# Designing a nanobody against the fimbrial protein SthA

The target is SthA, a fimbrial protein from Enterobacteriaceae.

Target sequence: MKVNLLNGSVVVLLASLGSVTQATAANNEVTFVGSVLDTACTVTVNNGQSTVELGGTLKSDLAAQGDTGAPKTFSILLSGCPTDGPTAAYIKFSGETDGNNTYFKNTATSSAATNVAVLIKQGEHTVEVNDGNAAIMLPSAGGDVNVDYTAQLVATATGATKGAVSSTLTYNVSYQ

Starting nanobody: EVQLVESGGGLVQAGGSLRLSCVASGITLIGEAMAWYRQPPGNERDWVATILNDETRYADSVKGRFTVSRDNAKNTLYLQMNSLEPEDTATYYCWDLKHEIWGQGTLVTVSS

Co-folded model of the target and the binder:
């Protein structure tokens, strides 16, 4: 059985209360169902470096909505996958959106560029914020699988302004 | 709203065949890791098969007898079950990894 998340999905058991006080009544119980896996793959993002450097992009390269800067690659390594463990994995990136879920918001706090966000792709697949990217079949003999992504600046409207761009995301890996 | 609906279960004699269907709504199955699980009476849910694109994996107990497939135009996942044995009696569920959602299940009973 292969249902769990490496990023610390938690099974929380809410105790039923015998009412001696004004505590929440037992008929308002919420049941959480989940699982804990013995092992899964070790996840290393961007070769252990927490920052992907996008470099500079000229304002003129971001003149019209949808214009993009040069892509930069980064990867997620799933290593040490067990031989009799999960058969597939699914990686989700979470963060703030710029508009809909297509772009990761520029959250720079000092001298921030405007009308610019970060676009992430897995191959040709656009990685949506707080949604998934394509699932990955894990090796049947166990071991390692590397997942390549690209990140690039994208103009969200005409007239991107100069300034800093920063976007912070978290990741979650689901297995089956 | 994402939903998975299994069908095609029923009573079948040992040695027979059944094809289960899992129709998805609210999502497109292209690029999704999908799986079949089964829960024998009084037991825990067991993995049966996984499909991602053209790659498949099977539990040892069903290899060579079961085939998982998908029809993307109909947004439907299939499990073709051949050479059924009484030990295959279970409620069969489909599962979508991305949305972490189960279908309602369809009962398969294999009589001796």
């Amino acid at each position: 059985m292969k249902v769990n998340l490496l990023n610390g999905s938690v099974v929380v058991l809410l105790a039923s209360l015998g009412s001696v006080t004004q505590a929440t009544a037992a008929n308002n119980e919420v049941t959480f169902v989940g699982s804990v896996l013995d092992t899964a793959c070790t996840v290393t993002v961007n070769n252990g470096q927490s920052t992907v450097e996008l470099g500079g992009t000229l304002k003129s390269d971001l003149a019209a909505q949808g214009d993009t800067g040069a892509p930069k690659t980064f990867s997620i390594l799933l290593s040490g996958c067990p031989t009799d463990g999960p058969t597939a994995a699914y990686i989700k990136f979470s963060g703030e959106t710029d508009g809909n879920n297509t772009y990761f918001k520029n959250t720079a706090t000092s001298s921030a560029a405007t009308n610019v966000a970060v676009l992430i792709k897995q191959g040709e697949h656009t990685v949506e914020v707080n949604d998934g990217n394509a699932a990955i079949m894990l090796p049947s003999a166990g071991g390692d699988v590397n997942v390549d992504y690209t990140a690039q600046l994208v103009a969200t409207a005409t007239g991107a302004t100069k300034g800093a761009v920063s976007s912070t995301l978290t990741y979650n890996v689901s297995y089956q | 709203e994402v939903q998975l609906v299994e069908s095609g279960g029923g009573l079948v004699q040992a040695g027979g065949s059944l094809r289960l269907s899992c129709v998805a709504s609210g999502i497109t199955l292209i690029g999704e890791a999908m799986a079949w699980y089964r829960q024998p009476p009084g037991n825990e849910r067991d993995w049966v098969a996984t499909i991602l694109n053209d790659e498949t994996r099977y539990a040892d107990s069903v290899k060579g007898r079961f085939t998982v497939s998908r029809d993307n135009a109909k947004n439907t996942l299939y499990l073709q079950m051949n050479s059924l044995e009484p030990e295959d009696t279970a409620t069969y569920y489909c599962w979508d990894l991305k949305h972490e959602i189960w279908g309602q299940g369809t009962l398969v009973t294999v009589s001796s």

The site spans strands carrying T87, Y90, A135 to M137 and Q176, and loops carrying Q122, H125, N133 and L138. Numbering runs sequentially along each chain, not by an antibody scheme. All structures and changes in binding here come from computation, not measurement.

Each round makes substitutions in the working design, the best nanobody so far. Substituted residues always belong to the binder, and the residues they contact belong to SthA.

Round 1. G31P replaces a CDR1 glycine that grazes A134 and A135, and L52F replaces a CDR2 leucine resting on A135, I136 and M137. Predicted association is disfavored relative to the starting design, which stays. No reliable pose emerges, though either larger residue might crowd this strand.

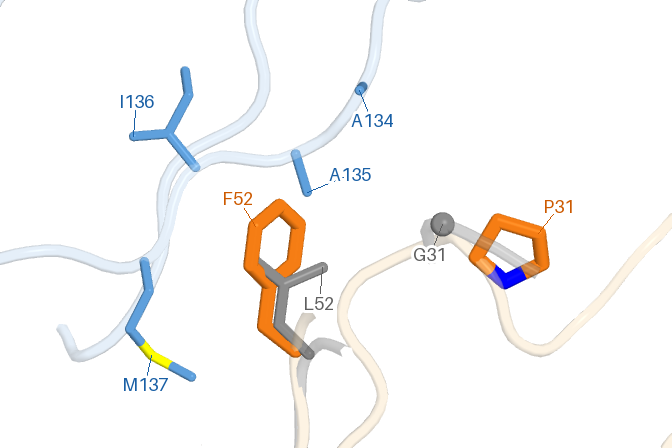
G31P and L52F beside target A134 to M137, with old side chains gray, new ones orange and target residues blue. Dashes in these pictures mark polar contacts in a single prediction; the text counts only contacts that most of the models share.

Round 2. G31Y changes the same glycine, while R57P removes a CDR2 arginine that contacts T87, M137 and S140 and hydrogen-bonds to the L138 backbone. Next to the working design, this variant is predicted to bind worse. Its placement is uncertain, but proline cannot donate that hydrogen bond, which may contribute.

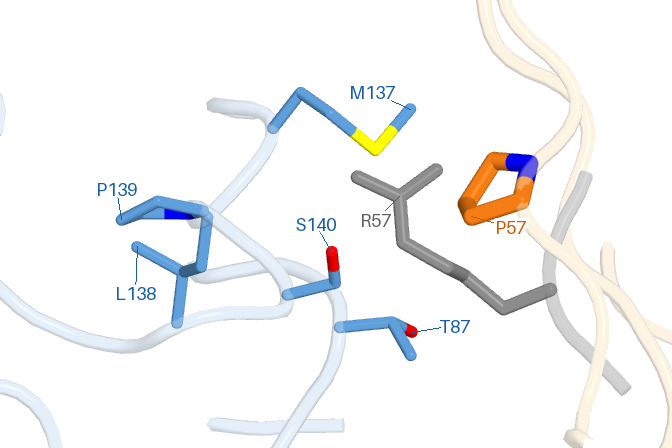
R57P near target T87, M137, L138 and S140.

Round 3. A33V enlarges a CDR1 alanine that just reaches A88, A135 and Q176, and L52M swaps the leucine lying on A135 to M137. Carrying both, the nanobody is predicted to be a weaker binder than the working design. The new contacts are unresolved; flexible methionine may fit less snugly than leucine.

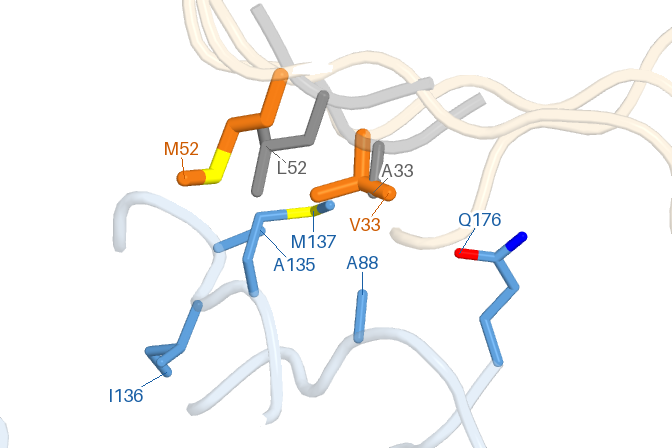
A33V and L52M with target A88, A135 to M137 and Q176.

Round 4. A33I replaces that lightly engaged alanine, N53F a CDR2 asparagine without a steady partner, and K98R a CDR3 lysine that lies against Y90 and forms a salt bridge with D131. With these applied, modelled binding is enhanced, and this becomes the working design. I33 sits on A135, F53 covers Q122 and H125, and R98 adds N133 to lysine's partners. The pose shifts: binder W47 and T50 leave target T87, while binder I30 meets target E124 and H125. Added nonpolar packing plausibly helps, although no single substitution can take the credit.

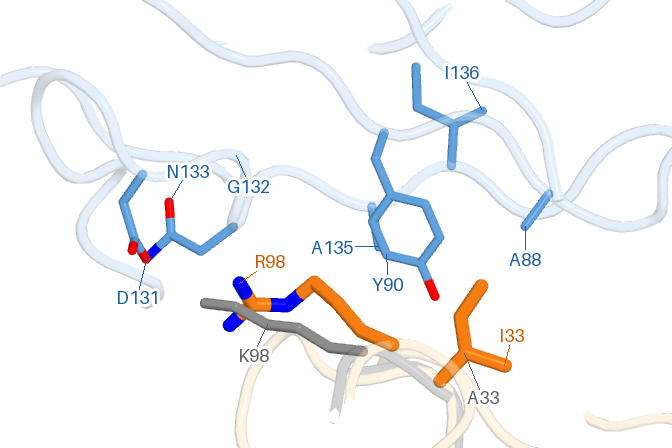
A33I and K98R among target Y90, D131, N133 and A135.

Round 5. I30E changes a CDR1 isoleucine that leans on E124 and hydrogen-bonds through its backbone to H125. R98K restores lysine where arginine meets Y90, D131 and N133. If tested, the pair is expected to come out behind the working design. E30 only brushes H125, while K98 keeps Y90 and bonds to the G132 backbone but loses D131 and N133. Thinner contact at either position could be responsible.

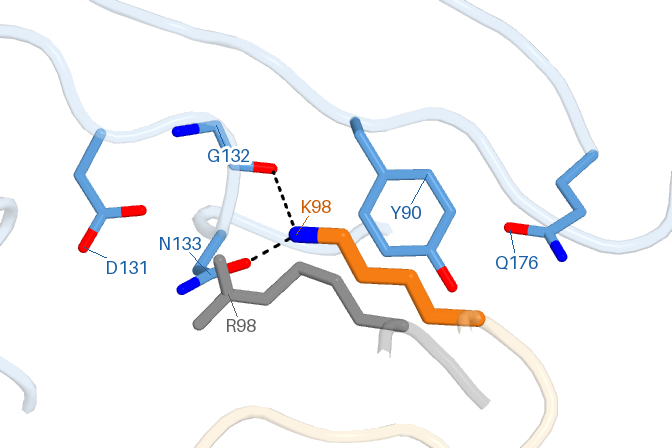
R98K beside target Y90, D131, G132 and N133.

Round 6. L52D puts an acid in place of the leucine on A135 to M137, and F53Y adds a hydroxyl to the ring on Q122 and H125. The change greatly hurts predicted binding. No dependable pose results, but burying a charge against nonpolar side chains is probably costly.

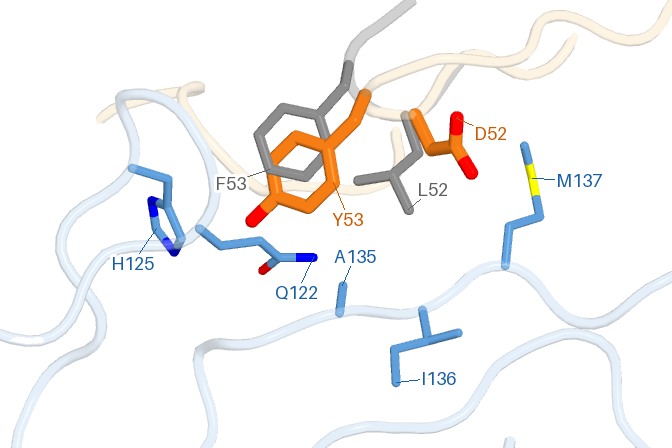
L52D and F53Y with target Q122, H125 and A135 to M137.

Round 7. L52F enlarges the leucine on A135 to M137, and R98K replaces the arginine at Y90, D131 and N133. Computed association is strongly disfavored relative to the working design. The geometry is uncertain, and both substitutions have appeared in earlier setbacks, so either or both may be at fault.

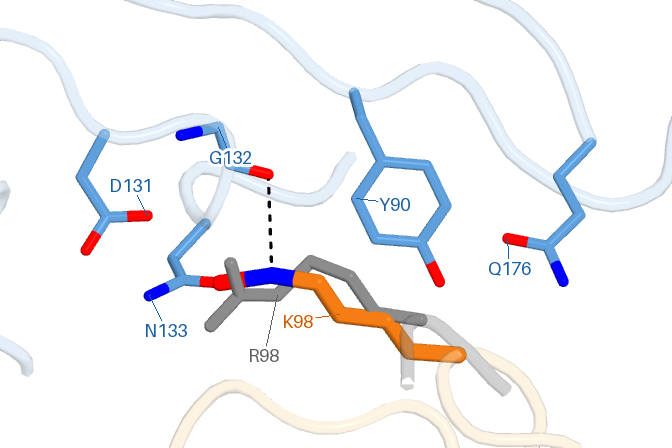
R98K near target Y90, D131 and N133.

Round 8. I30E and F53N make polar residues of the isoleucine on E124 and H125 and the phenylalanine on Q122 and H125. Next to the working design, the variant is predicted to bind far worse. It cannot be placed reliably, perhaps because both nonpolar contacts with this target loop disappear together.

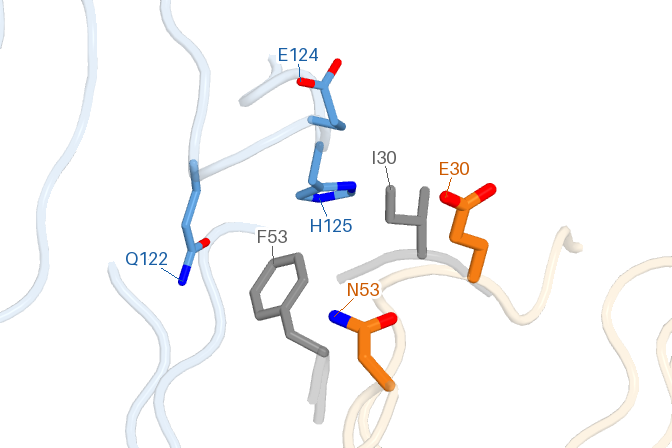
I30E and F53N beside target Q122, E124 and H125.

Round 9. I30V shortens the residue on E124 and H125, G31A alters a glycine skimming H125, N133 and A135, and F53Y modifies the ring on Q122 and H125. Carrying these, the nanobody is expected to be a weaker binder than the working design. Y53 keeps its packing and hydrogen-bonds to Q122, and A31 meets H125. However, V30 only grazes H125, and binder R98 loses target N133. These losses may outweigh the gains.

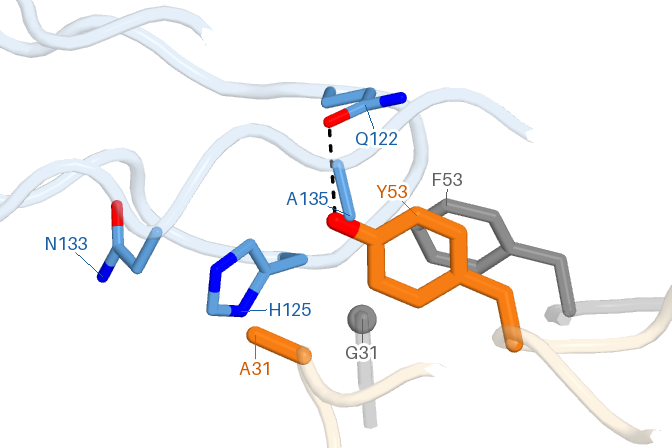
G31A and F53Y with target Q122, H125, N133 and A135.

Round 10. L52E brings a charge to the position on A135 to M137, and F53L removes the ring on Q122 and H125. With both applied, predicted binding is sharply reduced. There is no trustworthy pose, but glutamate presumably suits this nonpolar patch poorly.

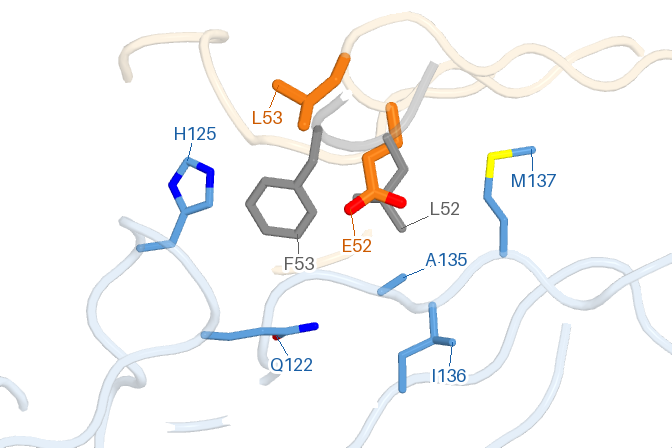
L52E and F53L near target Q122, H125 and A135 to M137.

Round 11. I33V trims the residue on A135, L52I moves the branch point of the one on A135 to M137, and F53P replaces the ring on Q122 and H125. If tested, this variant is expected to fall far behind the working design. Its contacts are unknown; proline might distort CDR2 as well as giving up aromatic packing.

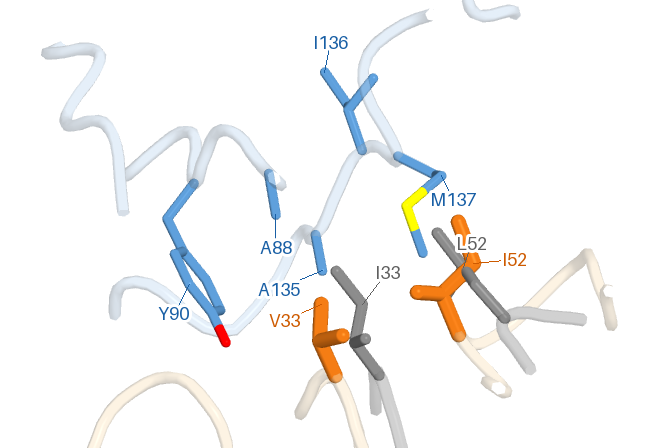
I33V and L52I with target A88, Y90 and A135 to M137.

Round 12. I33M, L52N and F53N change those same positions, which rest on A135, on A135 to M137, and on Q122 and H125, respectively. The combination badly hurts computed binding. No clear pose forms, possibly because two asparagines strip CDR2 of nonpolar surface.

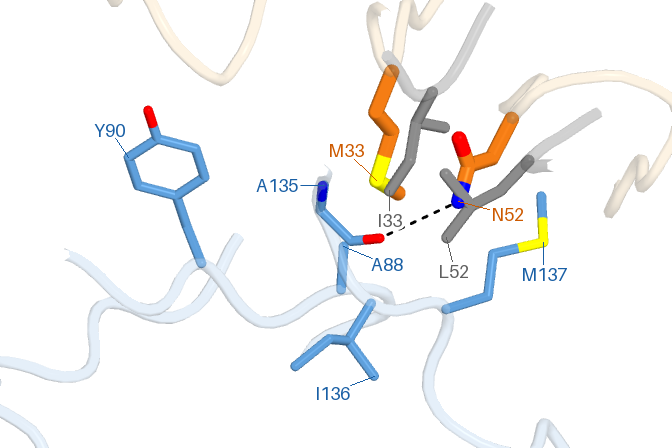
I33M and L52N with target A88, Y90 and A135 to M137.

Round 13. I30L reshapes the residue at E124 and H125. L97H replaces a CDR3 leucine that lies against Y90 and Q176 and bonds to Q176 through its backbone. Predicted association is favored over the working design, and both substitutions carry forward. L30 keeps its predecessor's contacts and adds packing against H125. H97 hydrogen-bonds to T87 and Y90 while still touching Y90 and Q176, and binder R98 gains a backbone bond to Y90. Histidine plausibly suits these hydroxyl-bearing neighbors, though L30 may share the credit.

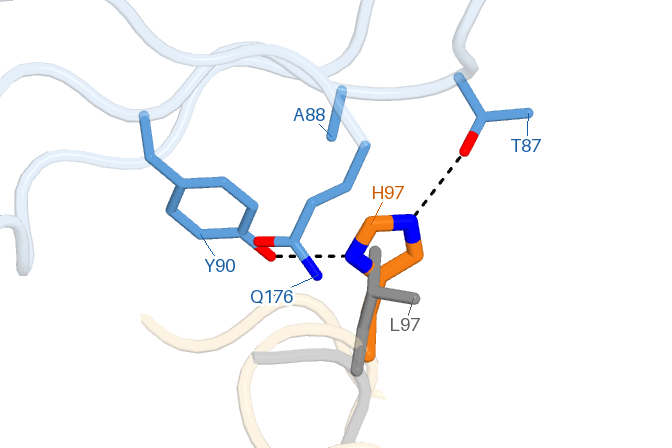
L97H among target T87, A88, Y90 and Q176.

Round 14. I33V shortens the residue now on A135 and M137, H97L removes the histidine bonded to T87 and Y90, and R98K replaces the arginine at Y90, D131 and N133. Next to the working design, the variant is modelled to bind far worse. V33 makes only glancing contacts, L97 loses histidine's two bonds, and K98 bonds to the G132 backbone but leaves D131 and N133. A new bond from binder E100 to target Q176 apparently cannot compensate.

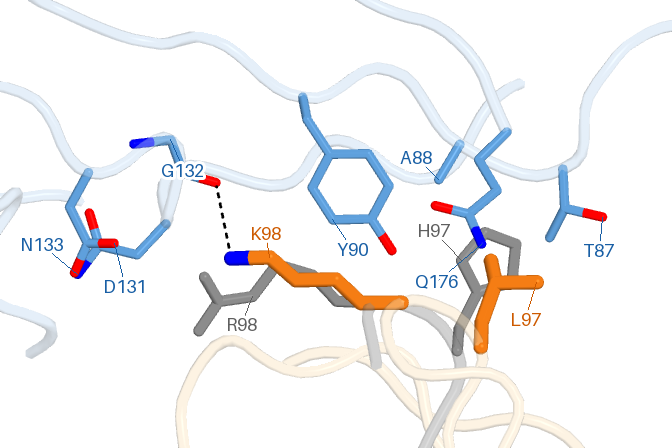
H97L and R98K near target T87, Y90, D131, N133 and Q176.

Round 15. L52E replaces the leucine on A135 to M137, and E55Q neutralizes a CDR2 glutamate lying against M137. Carrying both, the nanobody is predicted to be a much weaker binder than the working design. The pose is unresolved, but charge at position 52 is again a reasonable suspect.

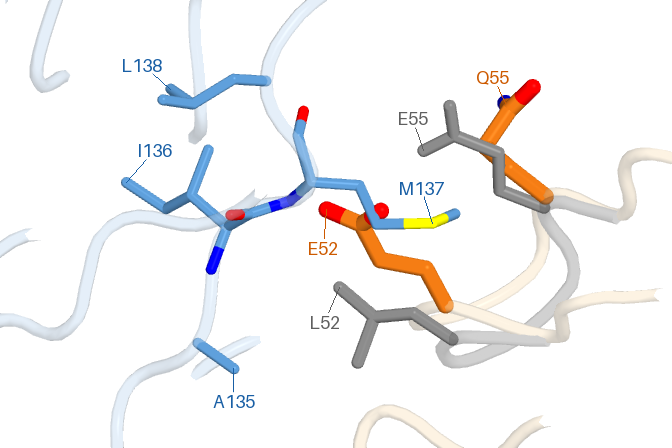
L52E and E55Q beside target A135 to L138.

Round 16. L30K changes the leucine on E124 and H125, R57H the arginine at M137 and the L138 backbone, and R98K the arginine at Y90, D131 and N133. With these applied, computed binding is greatly reduced. All three CDRs change and no reliable pose remains, so the cause is unclear.

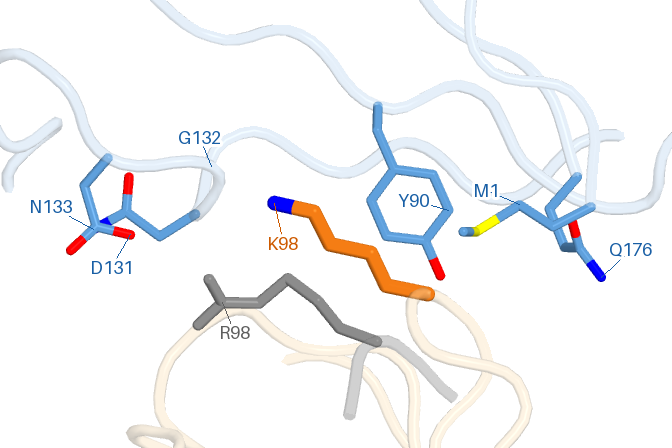
R98K with target Y90, D131, N133 and Q176.

Round 17. L52T shrinks the leucine on A135 to M137, and E100Y replaces a CDR3 glutamate that scarcely reaches Q176. If tested, the pair is expected to finish far behind the working design. Contacts cannot be assigned, but threonine may be too small and polar to stand in for leucine.

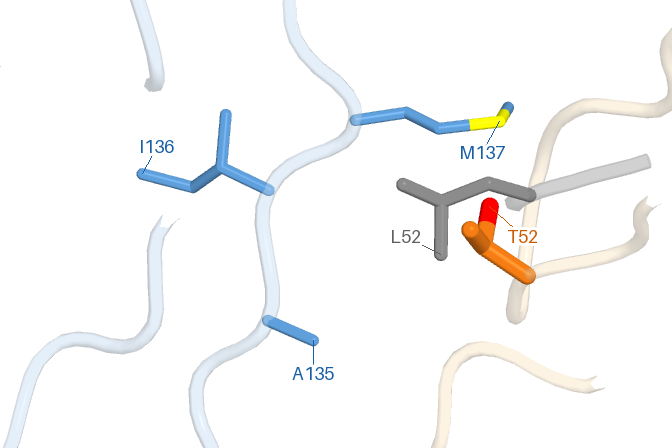
L52T beside target A135, I136 and M137.

Round 18. L30D replaces the leucine on E124 and H125, and E32R reverses the charge of a CDR1 residue with no steady partner. The change helps predicted binding and is kept. D30 touches and hydrogen-bonds to H125, while R32 only brushes N133. Binder R98 trades its D131 salt bridge and N133 packing for hydrogen bonds with target G132, N133 and Q176. This network may explain the gain, but the two substitutions cannot be separated.

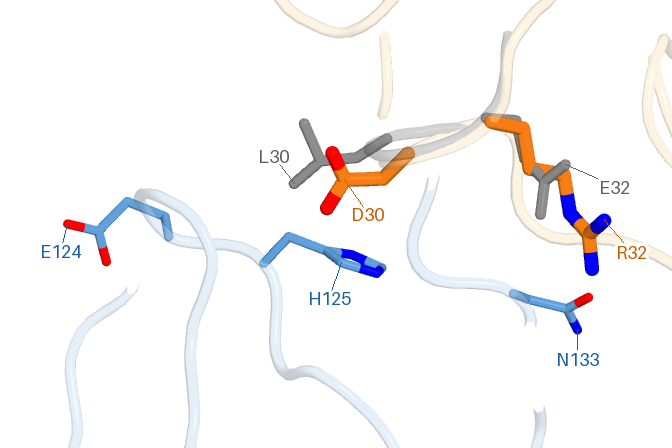
L30D and E32R near target E124, H125 and N133.

The best design overall comes from round 18. It carries I30D, E32R, A33I, N53F, L97H and K98R relative to the start, and is predicted to bind far better, with a confidently modelled interface.

Final sequence: EVQLVESGGGLVQAGGSLRLSCVASGITLDGRIMAWYRQPPGNERDWVATILFDETRYADSVKGRFTVSRDNAKNTLYLQMNSLEPEDTATYYCWDHRHEIWGQGTLVTVSS

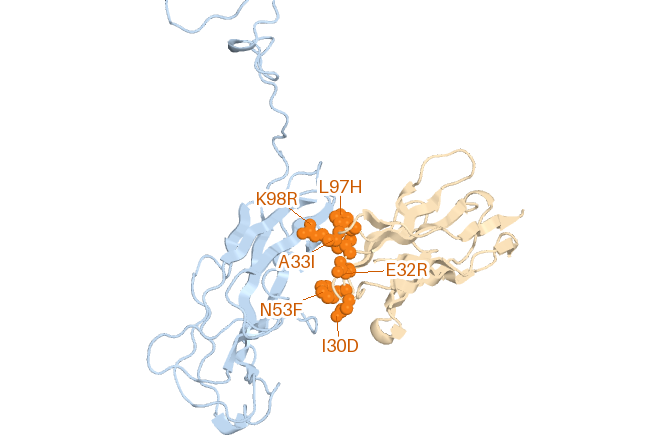
The final complex, with SthA pale blue, the nanobody pale orange and side chains that differ from the start as orange spheres.

Against SthA, the predictions favor a nonpolar center bordered by hydrogen bonds, although substitutions always come in groups here, so each preference is an inference. Binder L52 and I33 cover the target's A135 to M137 strand, supported by binder T50, E55 and R57, the last also bonding to the target's L138 backbone. The target loop around H125 is best served by phenylalanine at binder position 53 and, alongside R32, a short hydrogen-bonding aspartate at 30. Around target Y90 and Q176, the favored binder residues are H97 and R98, which both pack and form hydrogen bonds.

The main thing to avoid is replacing binder L52: every variant that does so fares worse in the predictions, whether the newcomer is nonpolar, polar or charged. The same holds for variants that replace F53 or R57, enlarge G31, put glutamate at 30 or valine at 33, or return to lysine at 98.